# Antibody substitutions against a Bradyrhizobium SgcJ/EcaC family oxidoreductase

Target sequence: MSVSIAQAGPKEDAARLVERWSKAFADADLDGIVSLYAPEATMIGTFGKVVMTKPEQIRKYFEATILNSRPNTVALQSAETLLIDERTVVLAGFDTISGVMKDGQPYSSVGRVTFVIAKQGSDWKIVHLHRSPLPKT

Starting Fv, with heavy (HC) and light (LC) chains each numbered sequentially: VH: QVQLVQSGAEVKKPGSSVKVSCKASGYTLDNPSTNWVRQAPGQGLEWMGRVNLNNGQTDYAEKFKKRVTITADKSTSTAYMELSSLRSEDTAVYYCARLNDEVFGWAYWGQGTLVTVSS VL: EIVLTQSPDFQSVTPKEKVTITCSANSAVEFVYWYQQKPDQSPKLWVHGTTNLASGVPSRFSGSGSGTDFTLTINSLEAEDAATYYCHHQGILTSTFGGGTKVEIK

Predicted starting complex, target first:
């Protein structure tokens, strides 16, 4: 029996994009990760000191991550979505990134993440991603 | 402490609708979403959907999407779950639940509302 | 969609013996949550983030697992532990529970 196809809405399409991003990250699929970003996307990484504004900066950021720890996982612990319009969704939440560093030591960190996701033509793309560590208490 | 207090038990005829309320009181967590879960007699827990109490946005389980409407009244911190076209299989205890944003598990549950659907 | 399959559906265990409950996902998930439910009561959060005991949960409980396979363990069963246990996954837009495992004292 084939799966019944209901027409997905913008929030569902954005959520699937984040799931694809998470899988590409876990698989160390660098081309897959970068392909999910719009050409004009901006990004601030967890410990980054610049706003990345070019695809090659984003690619280099993830390339460095993959070189320094593997395997990696990322999972949202909670998320809220805000439908701006039929072509734009904000997804904000808390995620956990885990992995094993080169020396064999495991790591796990919880961060705050915001995706701005927009439909560009027929494709949904990340137009902005910001991740920051949890504030110190 | 957050407390969730639900409306009382209901007996309904097949084909009718039921609307269950869930009022949150006490300290309000940063995460504003209220989830709805049902449990048929002797069965497991089944997530139905959720609503954000601040902006009214919802997410529904595919199984219930065409029959459930979840709404919020921000001024009273109350979520509502309305299930239409009731069948005997909808006889269940209906729970609301909210997460604790320090541990992200659902630490706050309502007392449950028994809905009985019988001819 | 994530589907969680719990095993066994039911077990009757001699006091002080070990209880093992499994939760298998149809594709990899990062975390599961566990809930304890006694008859005629609401579920209670028992384990969060796969391994962290909720407040007030006795240390005889432990959670473990990764990928698709997760376990809740009671290393020495006490009478008050007789209950049904559910695993739970929170997705971005949706949420899902395992079918539950009922634990009884033999």
């Amino acid at each position: 029996m084939s799966v019944s196809i209901a027409q997905a809405g913008p929030k569902e399409d954005a959520a699937r994009l984040v799931e694809r991003w998470s899988k590409a990250f876990a698989d160390a699929d660098l081309d897959g990760i970068v392909s999910l970003y719009a050409p004009e996307a901006t990004m601030i990484g967890t410990f980054g000191k610049v706003v990345m504004t070019k695809p090659e900066q984003i690619r280099k950021y993830f390339e460095a991550t993959i070189l320094n720890s593997r395997p990696n996982t990322v999972a949202l612990q909670s998320a809220e979505t805000l439908l701006i319009d039929e072509r734009t969704v904000v997804l904000a939440g808390f995620d956990t990134i885990s992995g094993v560093m080169k020396d064999g030591q495991p790591y796990s960190s919880v961060g705050r993440v915001t995706f701005v996701i927009a439909k560009q033509g027929s494709d949904w793309k990340i137009v902005h991603l910001h991740r920051s560590p949890l504030p110190k208490t | 402490q957050v407390q969730l207090v639900q409306s009382g038990a209901e007996v309904k005829k097949p084909g009718s609708s039921v609307k269950v309320s869930c009022k949150a009181s006490g300290y309000t967590l940063d995460n504003p979403s209220t989830n709805w879960v049902r449990q048929a007699p002797g069965q497991g827990l089944e997530w139905m959907g959720r609503v954000n109490l601040n902006n009214g946005q919802t997410d529904y389980a595919e199984k219930f999407k065409k029959r459930v409407t979840i709404t919020a009244d921000k001024s009273t911190s109350t979520a509502y779950m309305e299930l239409s076209s009731l069948r005997s299989e909808d006889t269940a205890v209906y729970y609301c639940a909210r997460l604790n944003d320090e541990v992200f598990g659902w630490a706050y549950w309502g007392q449950g509302t028994l809905v009985t659907v019988s001819s | 969609e994530i589907v969680l399959t719990q095993s066994p559906d039911f077990q009757s265990v001699t006091p002080k013996e070990k209880v093992t409950i499994t939760c298998s996902a149809n594709s990899a998930v990062e975390f599961v949550y566990w809930y304890q439910q006694k008859p005629d009561q609401s579920p209670k959060l028992w384990v969060h983030g796969t391994t962290n005991l909720a407040s007030g949960v006795p240390s005889r409980f432990s959670g473990s697992g990764s990928g698709t396979d997760f376990t809740l363990t009671i290393n020495s069963l006490e009478a008050e532990d007789a209950a049904t246990y559910y695993c739970h996954h929170q997705g971005i837009l949706t949420s899902t529970f395992g079918g539950g495992t009922k634990v009884e004292i033999k």

Nothing here was measured; every structure and outcome is a prediction.

## LC Phe31→Glu

LC Phe31→Glu was predicted to weaken binding. In the parent, the best design so far, this CDR-L1 ring lay against target Ala75, Gln77 and Thr96. The variant could not be placed reliably, but a charged carboxylate probably covered that uncharged patch poorly.

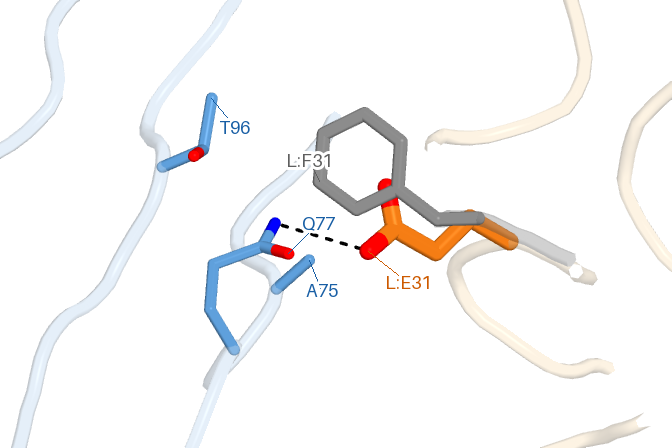
LC Phe31→Glu near target Ala75, Gln77 and Thr96, with the old side chain gray, the new one orange and target residues blue. Each close-up shows one of several predicted models, with close polar atoms joined by dashes; the text counts only contacts that most of the models share.

## HC Ser33→Arg / LC Tyr33→Ser

The calculation disfavored HC Ser33→Arg / LC Tyr33→Ser. The serine had hydrogen-bonded to target Glu80, and the tyrosine to target Gln77. Arginine may have been too bulky and serine too short, though no dependable structure emerged and neither substitution was tested alone.

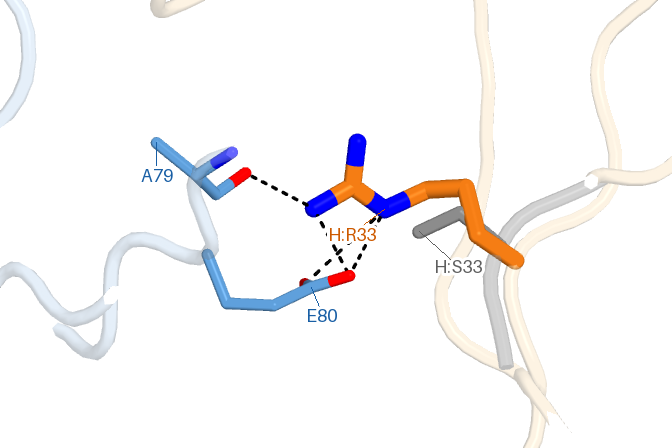
HC Ser33→Arg beside target Ala79 and Glu80.

## HC Asn52→Lys

With HC Asn52→Lys, the antibody was far less likely to bind, by the model. This CDR-H2 asparagine had also hydrogen-bonded to target Glu80, and the variant's contacts were uncertain. Lysine offered a complementary charge, but perhaps was too long for a site that suited a short amide.

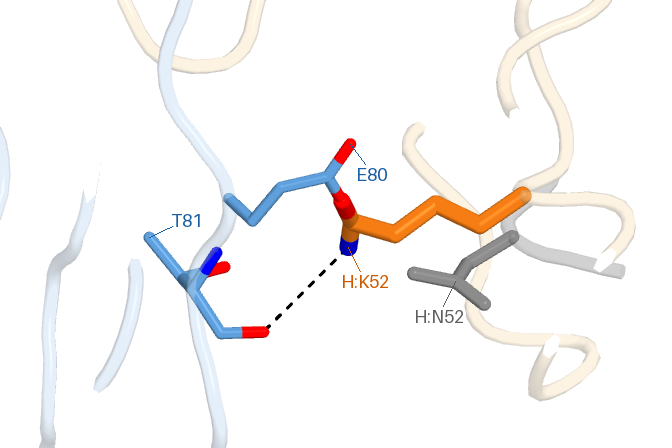
HC Asn52→Lys with target Glu80 and Thr81.

## HC Gln57→Trp / LC Leu93→Lys

HC Gln57→Trp / LC Leu93→Lys was predicted to be highly damaging. The glutamine had touched target Leu82 and hydrogen-bonded to the Leu83 backbone, while the leucine rested against target Lys11, Glu12, Ala15 and Thr81. With no trustworthy pose, tryptophan's bulk and a positive charge near target Lys11 both remained plausible causes.

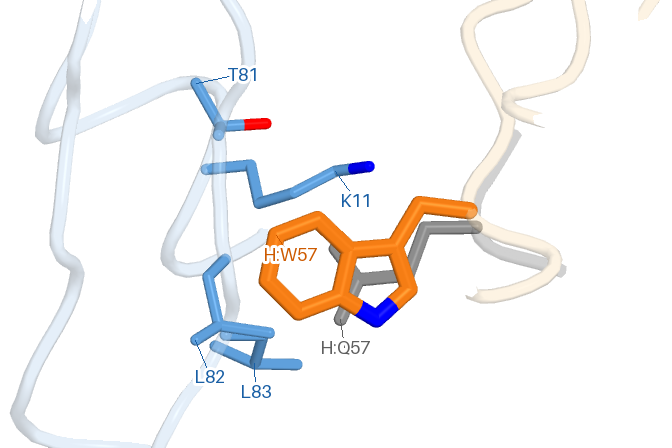
HC Gln57→Trp, overlaid on the parent's pose, with target Lys11, Thr81, Leu82 and Leu83.

## HC Gln57→Ile / HC Phe104→Tyr

The pair HC Gln57→Ile / HC Phe104→Tyr was strongly disfavored by the calculation. Isoleucine could not supply glutamine's hydrogen bond to the target Leu83 backbone, and tyrosine added a hydroxyl to a CDR-H3 ring that had contacted target Gln77 and Phe94. Either might have hurt; the modelled complex was too uncertain to say.

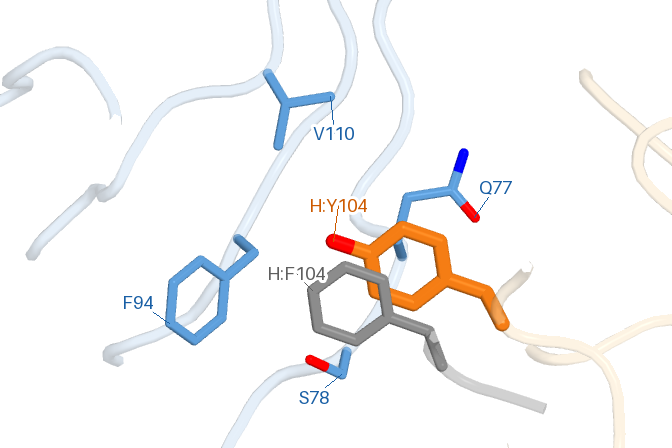
HC Phe104→Tyr among target Gln77, Ser78, Phe94 and Val110.

## LC Leu93→Phe

Weaker binding was predicted for LC Leu93→Phe. The CDR-L3 leucine had fitted between target Thr81 and the helix bearing Lys11, Glu12 and Ala15. No convincing arrangement emerged with phenylalanine, which suggested little room for a larger, rigid ring.

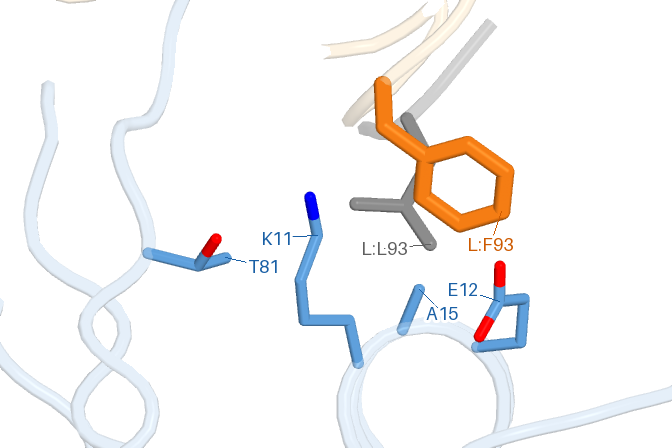
LC Leu93→Phe with target Lys11, Glu12, Ala15 and Thr81.

## LC Phe31→Tyr

LC Phe31→Tyr was predicted to be tolerated, without a clear gain, so the parent stayed. Unlike glutamate, tyrosine preserved the ring, which still met target Ala75, Gln77 and Thr96, and it added a hydrogen bond to Ser98. Elsewhere, HC Phe104 reached target Val110, but HC Gln57 lost its bond to the target Leu83 backbone, possibly offsetting the gains.

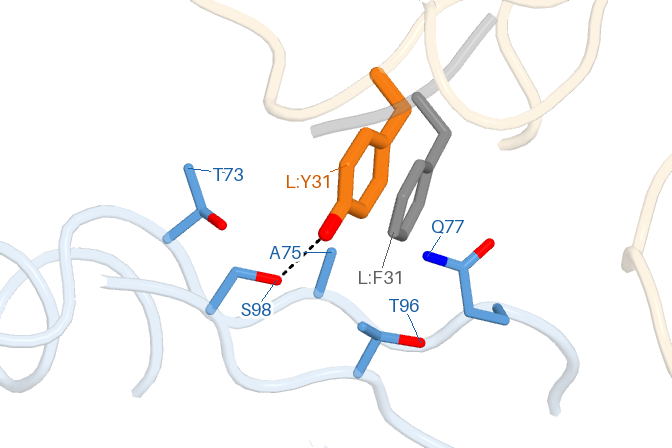
LC Phe31→Tyr near target Thr73, Ala75, Gln77, Thr96 and Ser98.

## LC Ile92→Gln

By the model, LC Ile92→Gln made binding less likely. The CDR-L3 isoleucine had nestled against target Ala15, Val18 and Leu76, all nonpolar. The variant's placement was unclear, but a polar amide probably matched that greasy surface poorly.

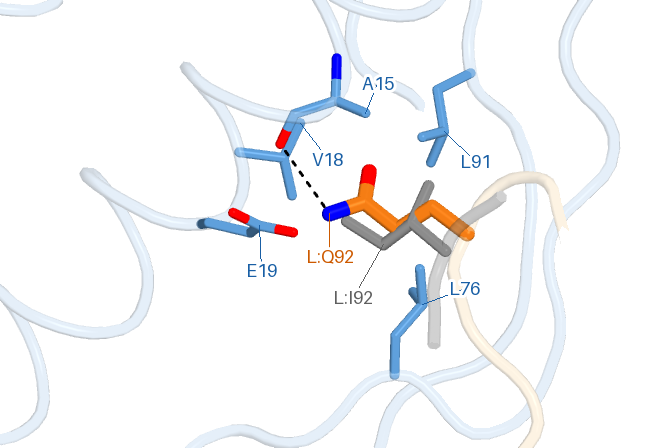
LC Ile92→Gln with target Ala15, Val18, Glu19, Leu76 and Leu91.

## HC Asp101→Met

HC Asp101→Met was predicted to strengthen binding, and this variant became the parent. The CDR-H3 aspartate had made no consistent contact, whereas methionine reached target Ser78 and Phe94. A flexible, nonpolar side chain plausibly suited the aromatic neighbor better.

Other contacts shifted too: HC Asn31 hydrogen-bonded to target Ser78, HC Phe104 met target Val110, and LC Ile92 met target Leu91. HC Gln57 lost its contact with target Leu82 and its bond to the Leu83 backbone.

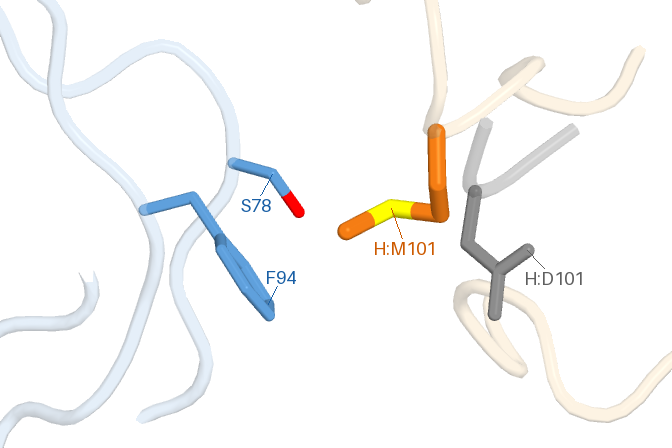
HC Asp101→Met beside target Ser78 and Phe94.

## HC Asn55→His

The calculation favored HC Asn55→His, which was carried forward. Where the CDR-H2 asparagine had lacked a regular partner, histidine hydrogen-bonded to the target Thr81 backbone and leaned on Leu82, a dual role that suits a polar ring.

Nearby, HC Gln57 recovered its lost contacts and gained a hydrogen bond to target Lys11. These gains apparently outweighed the loss of contacts to target Ser78 from HC Asn31, Met101 and Phe104.

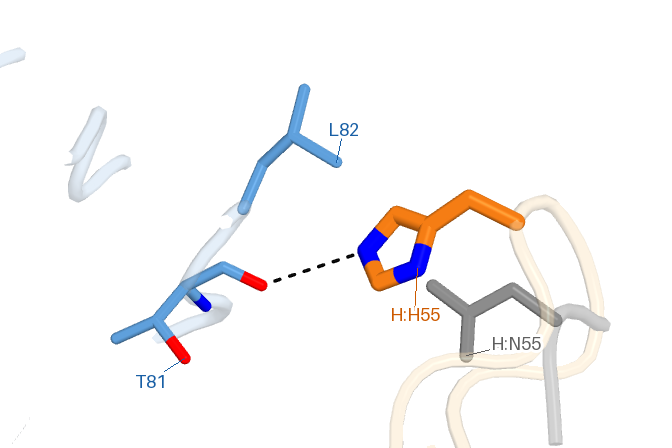
HC Asn55→His with target Thr81 and Leu82.

## HC Asn31→Ser

HC Asn31→Ser left predicted binding about the same and was not kept. The CDR-H1 asparagine no longer had a persistent contact, while serine hydrogen-bonded to target Glu80. That carboxylate already had partners, so another may have added little.

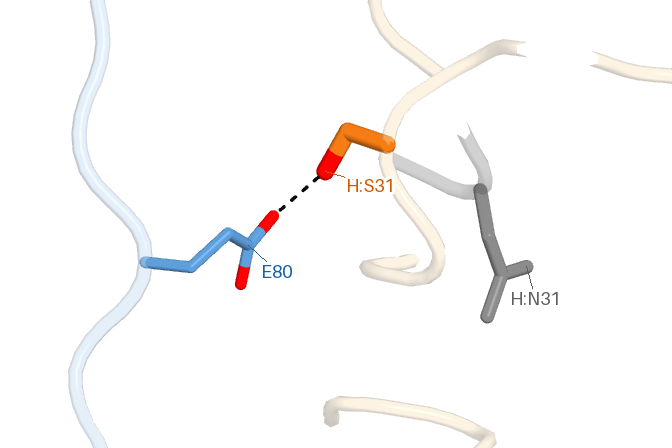
HC Asn31→Ser near target Glu80.

## HC Phe104→Asn

HC Phe104→Asn was predicted to weaken binding greatly. The ring had covered target Gln77, Phe94 and Val110; asparagine instead hydrogen-bonded to Ser78. Bonds from HC His55 to the target Thr81 backbone and from LC Tyr33 to target Gln77 also disappeared. A small amide seemingly could not replace the broad nonpolar surface.

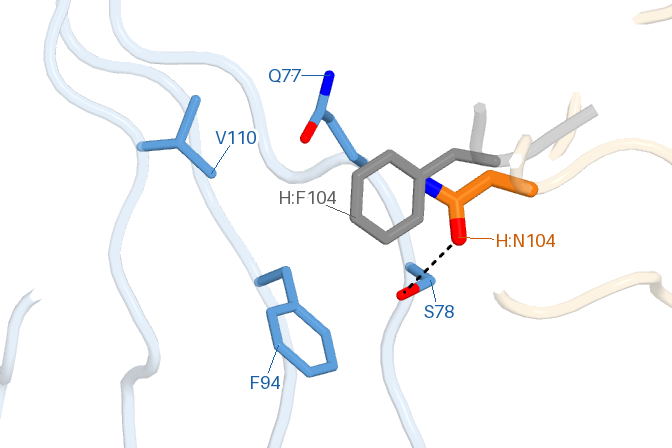
HC Phe104→Asn among target Gln77, Ser78, Phe94 and Val110.

## HC Thr58→Ala / LC Glu30→Lys

HC Thr58→Ala / LC Glu30→Lys was predicted to be advantageous, and both substitutions joined the parent. HC position 58 only grazed target Lys11 before and after. The new LC lysine kept glutamate's contact with target Ala75 and added a hydrogen bond to Thr73. Its long reach may have helped, but neither substitution was isolated.

Meanwhile, HC Arg50 regained a hydrogen bond to the target Ala79 backbone, HC Phe104 traded target Val110 for Ser78, and HC Gln57 lost touch with target Leu82.

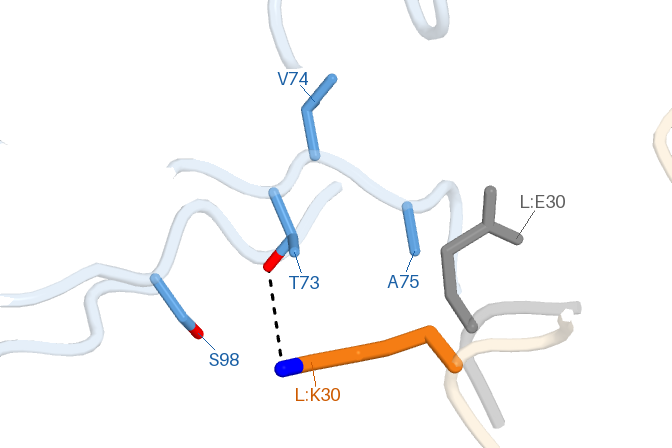
LC Glu30→Lys with target Thr73, Val74, Ala75 and Ser98.

## LC Ser95→Ala

LC Ser95→Ala was essentially neutral in the calculation and was not adopted. Neither residue consistently touched the target. LC Ile92 gained contact with target Leu91 while LC Tyr33 lost its hydrogen bond to target Gln77, changes that may have balanced out.

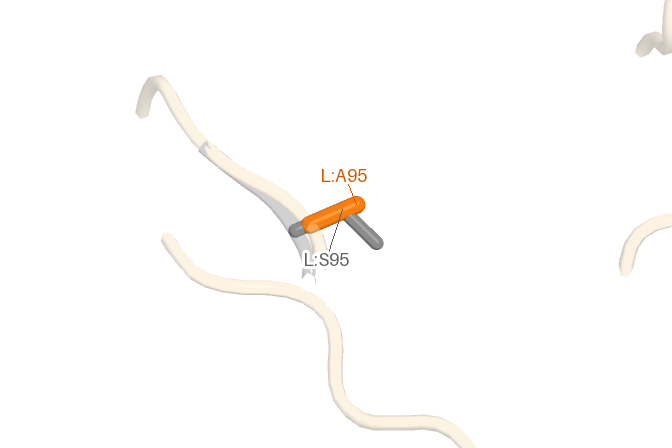
LC Ser95→Ala, with no target residue close enough to draw.

## HC Asn55→His / HC Thr58→Ala / HC Asp101→Met / LC Glu30→Lys

The best design carried these four substitutions. By the model, it was far more likely to bind than the starting antibody, and its interface was predicted with confidence.

Its sequence: VH: QVQLVQSGAEVKKPGSSVKVSCKASGYTLDNPSTNWVRQAPGQGLEWMGRVNLNHGQADYAEKFKKRVTITADKSTSTAYMELSSLRSEDTAVYYCARLNMEVFGWAYWGQGTLVTVSS VL: EIVLTQSPDFQSVTPKEKVTITCSANSAVKFVYWYQQKPDQSPKLWVHGTTNLASGVPSRFSGSGSGTDFTLTINSLEAEDAATYYCHHQGILTSTFGGGTKVEIK

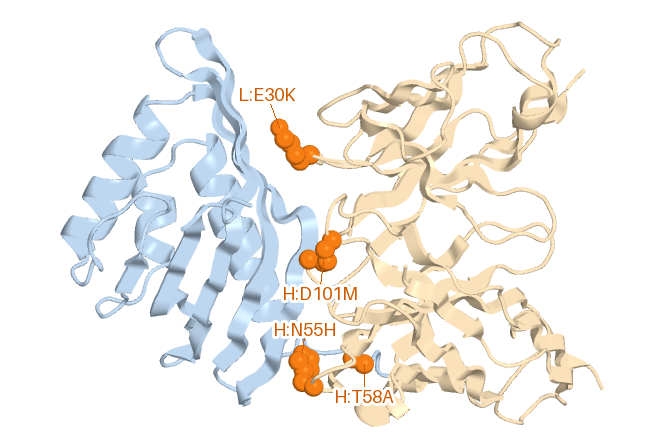
The whole complex, with the target pale blue, the antibody pale orange and the substituted side chains as orange spheres.

## What this target wants from a binder

The predictions favored nonpolar cover for the target's strands and neighboring helix. That meant phenylalanine at HC 104 and methionine at HC 101 against target Phe94, an aromatic ring at LC 31 over target Ala75, Gln77 and Thr96, and aliphatic LC Ile92 and Leu93 around target Ala15.

Around these, they favored well-fitted polar partners: short HC Ser33 and Asn52 for target Glu80, HC Arg50, His55 and Gln57 for the target's strand backbone, and acidic HC Asp59 for a salt bridge with target Lys11. LC Tyr33 bonded to target Gln77, and LC Lys30, favored only as a pair with HC Ala58 because it was never tried alone, reached target Thr73.

The calculations argued against glutamate at LC 31, polar amides at LC 92 or HC 104, a bulky ring at LC 93, and lysine at HC 52, despite its acidic neighbor. An added hydrogen bond did not by itself ensure stronger predicted binding. Both single substitutions that helped gave a previously unengaged position contact with a hydrophobic target residue.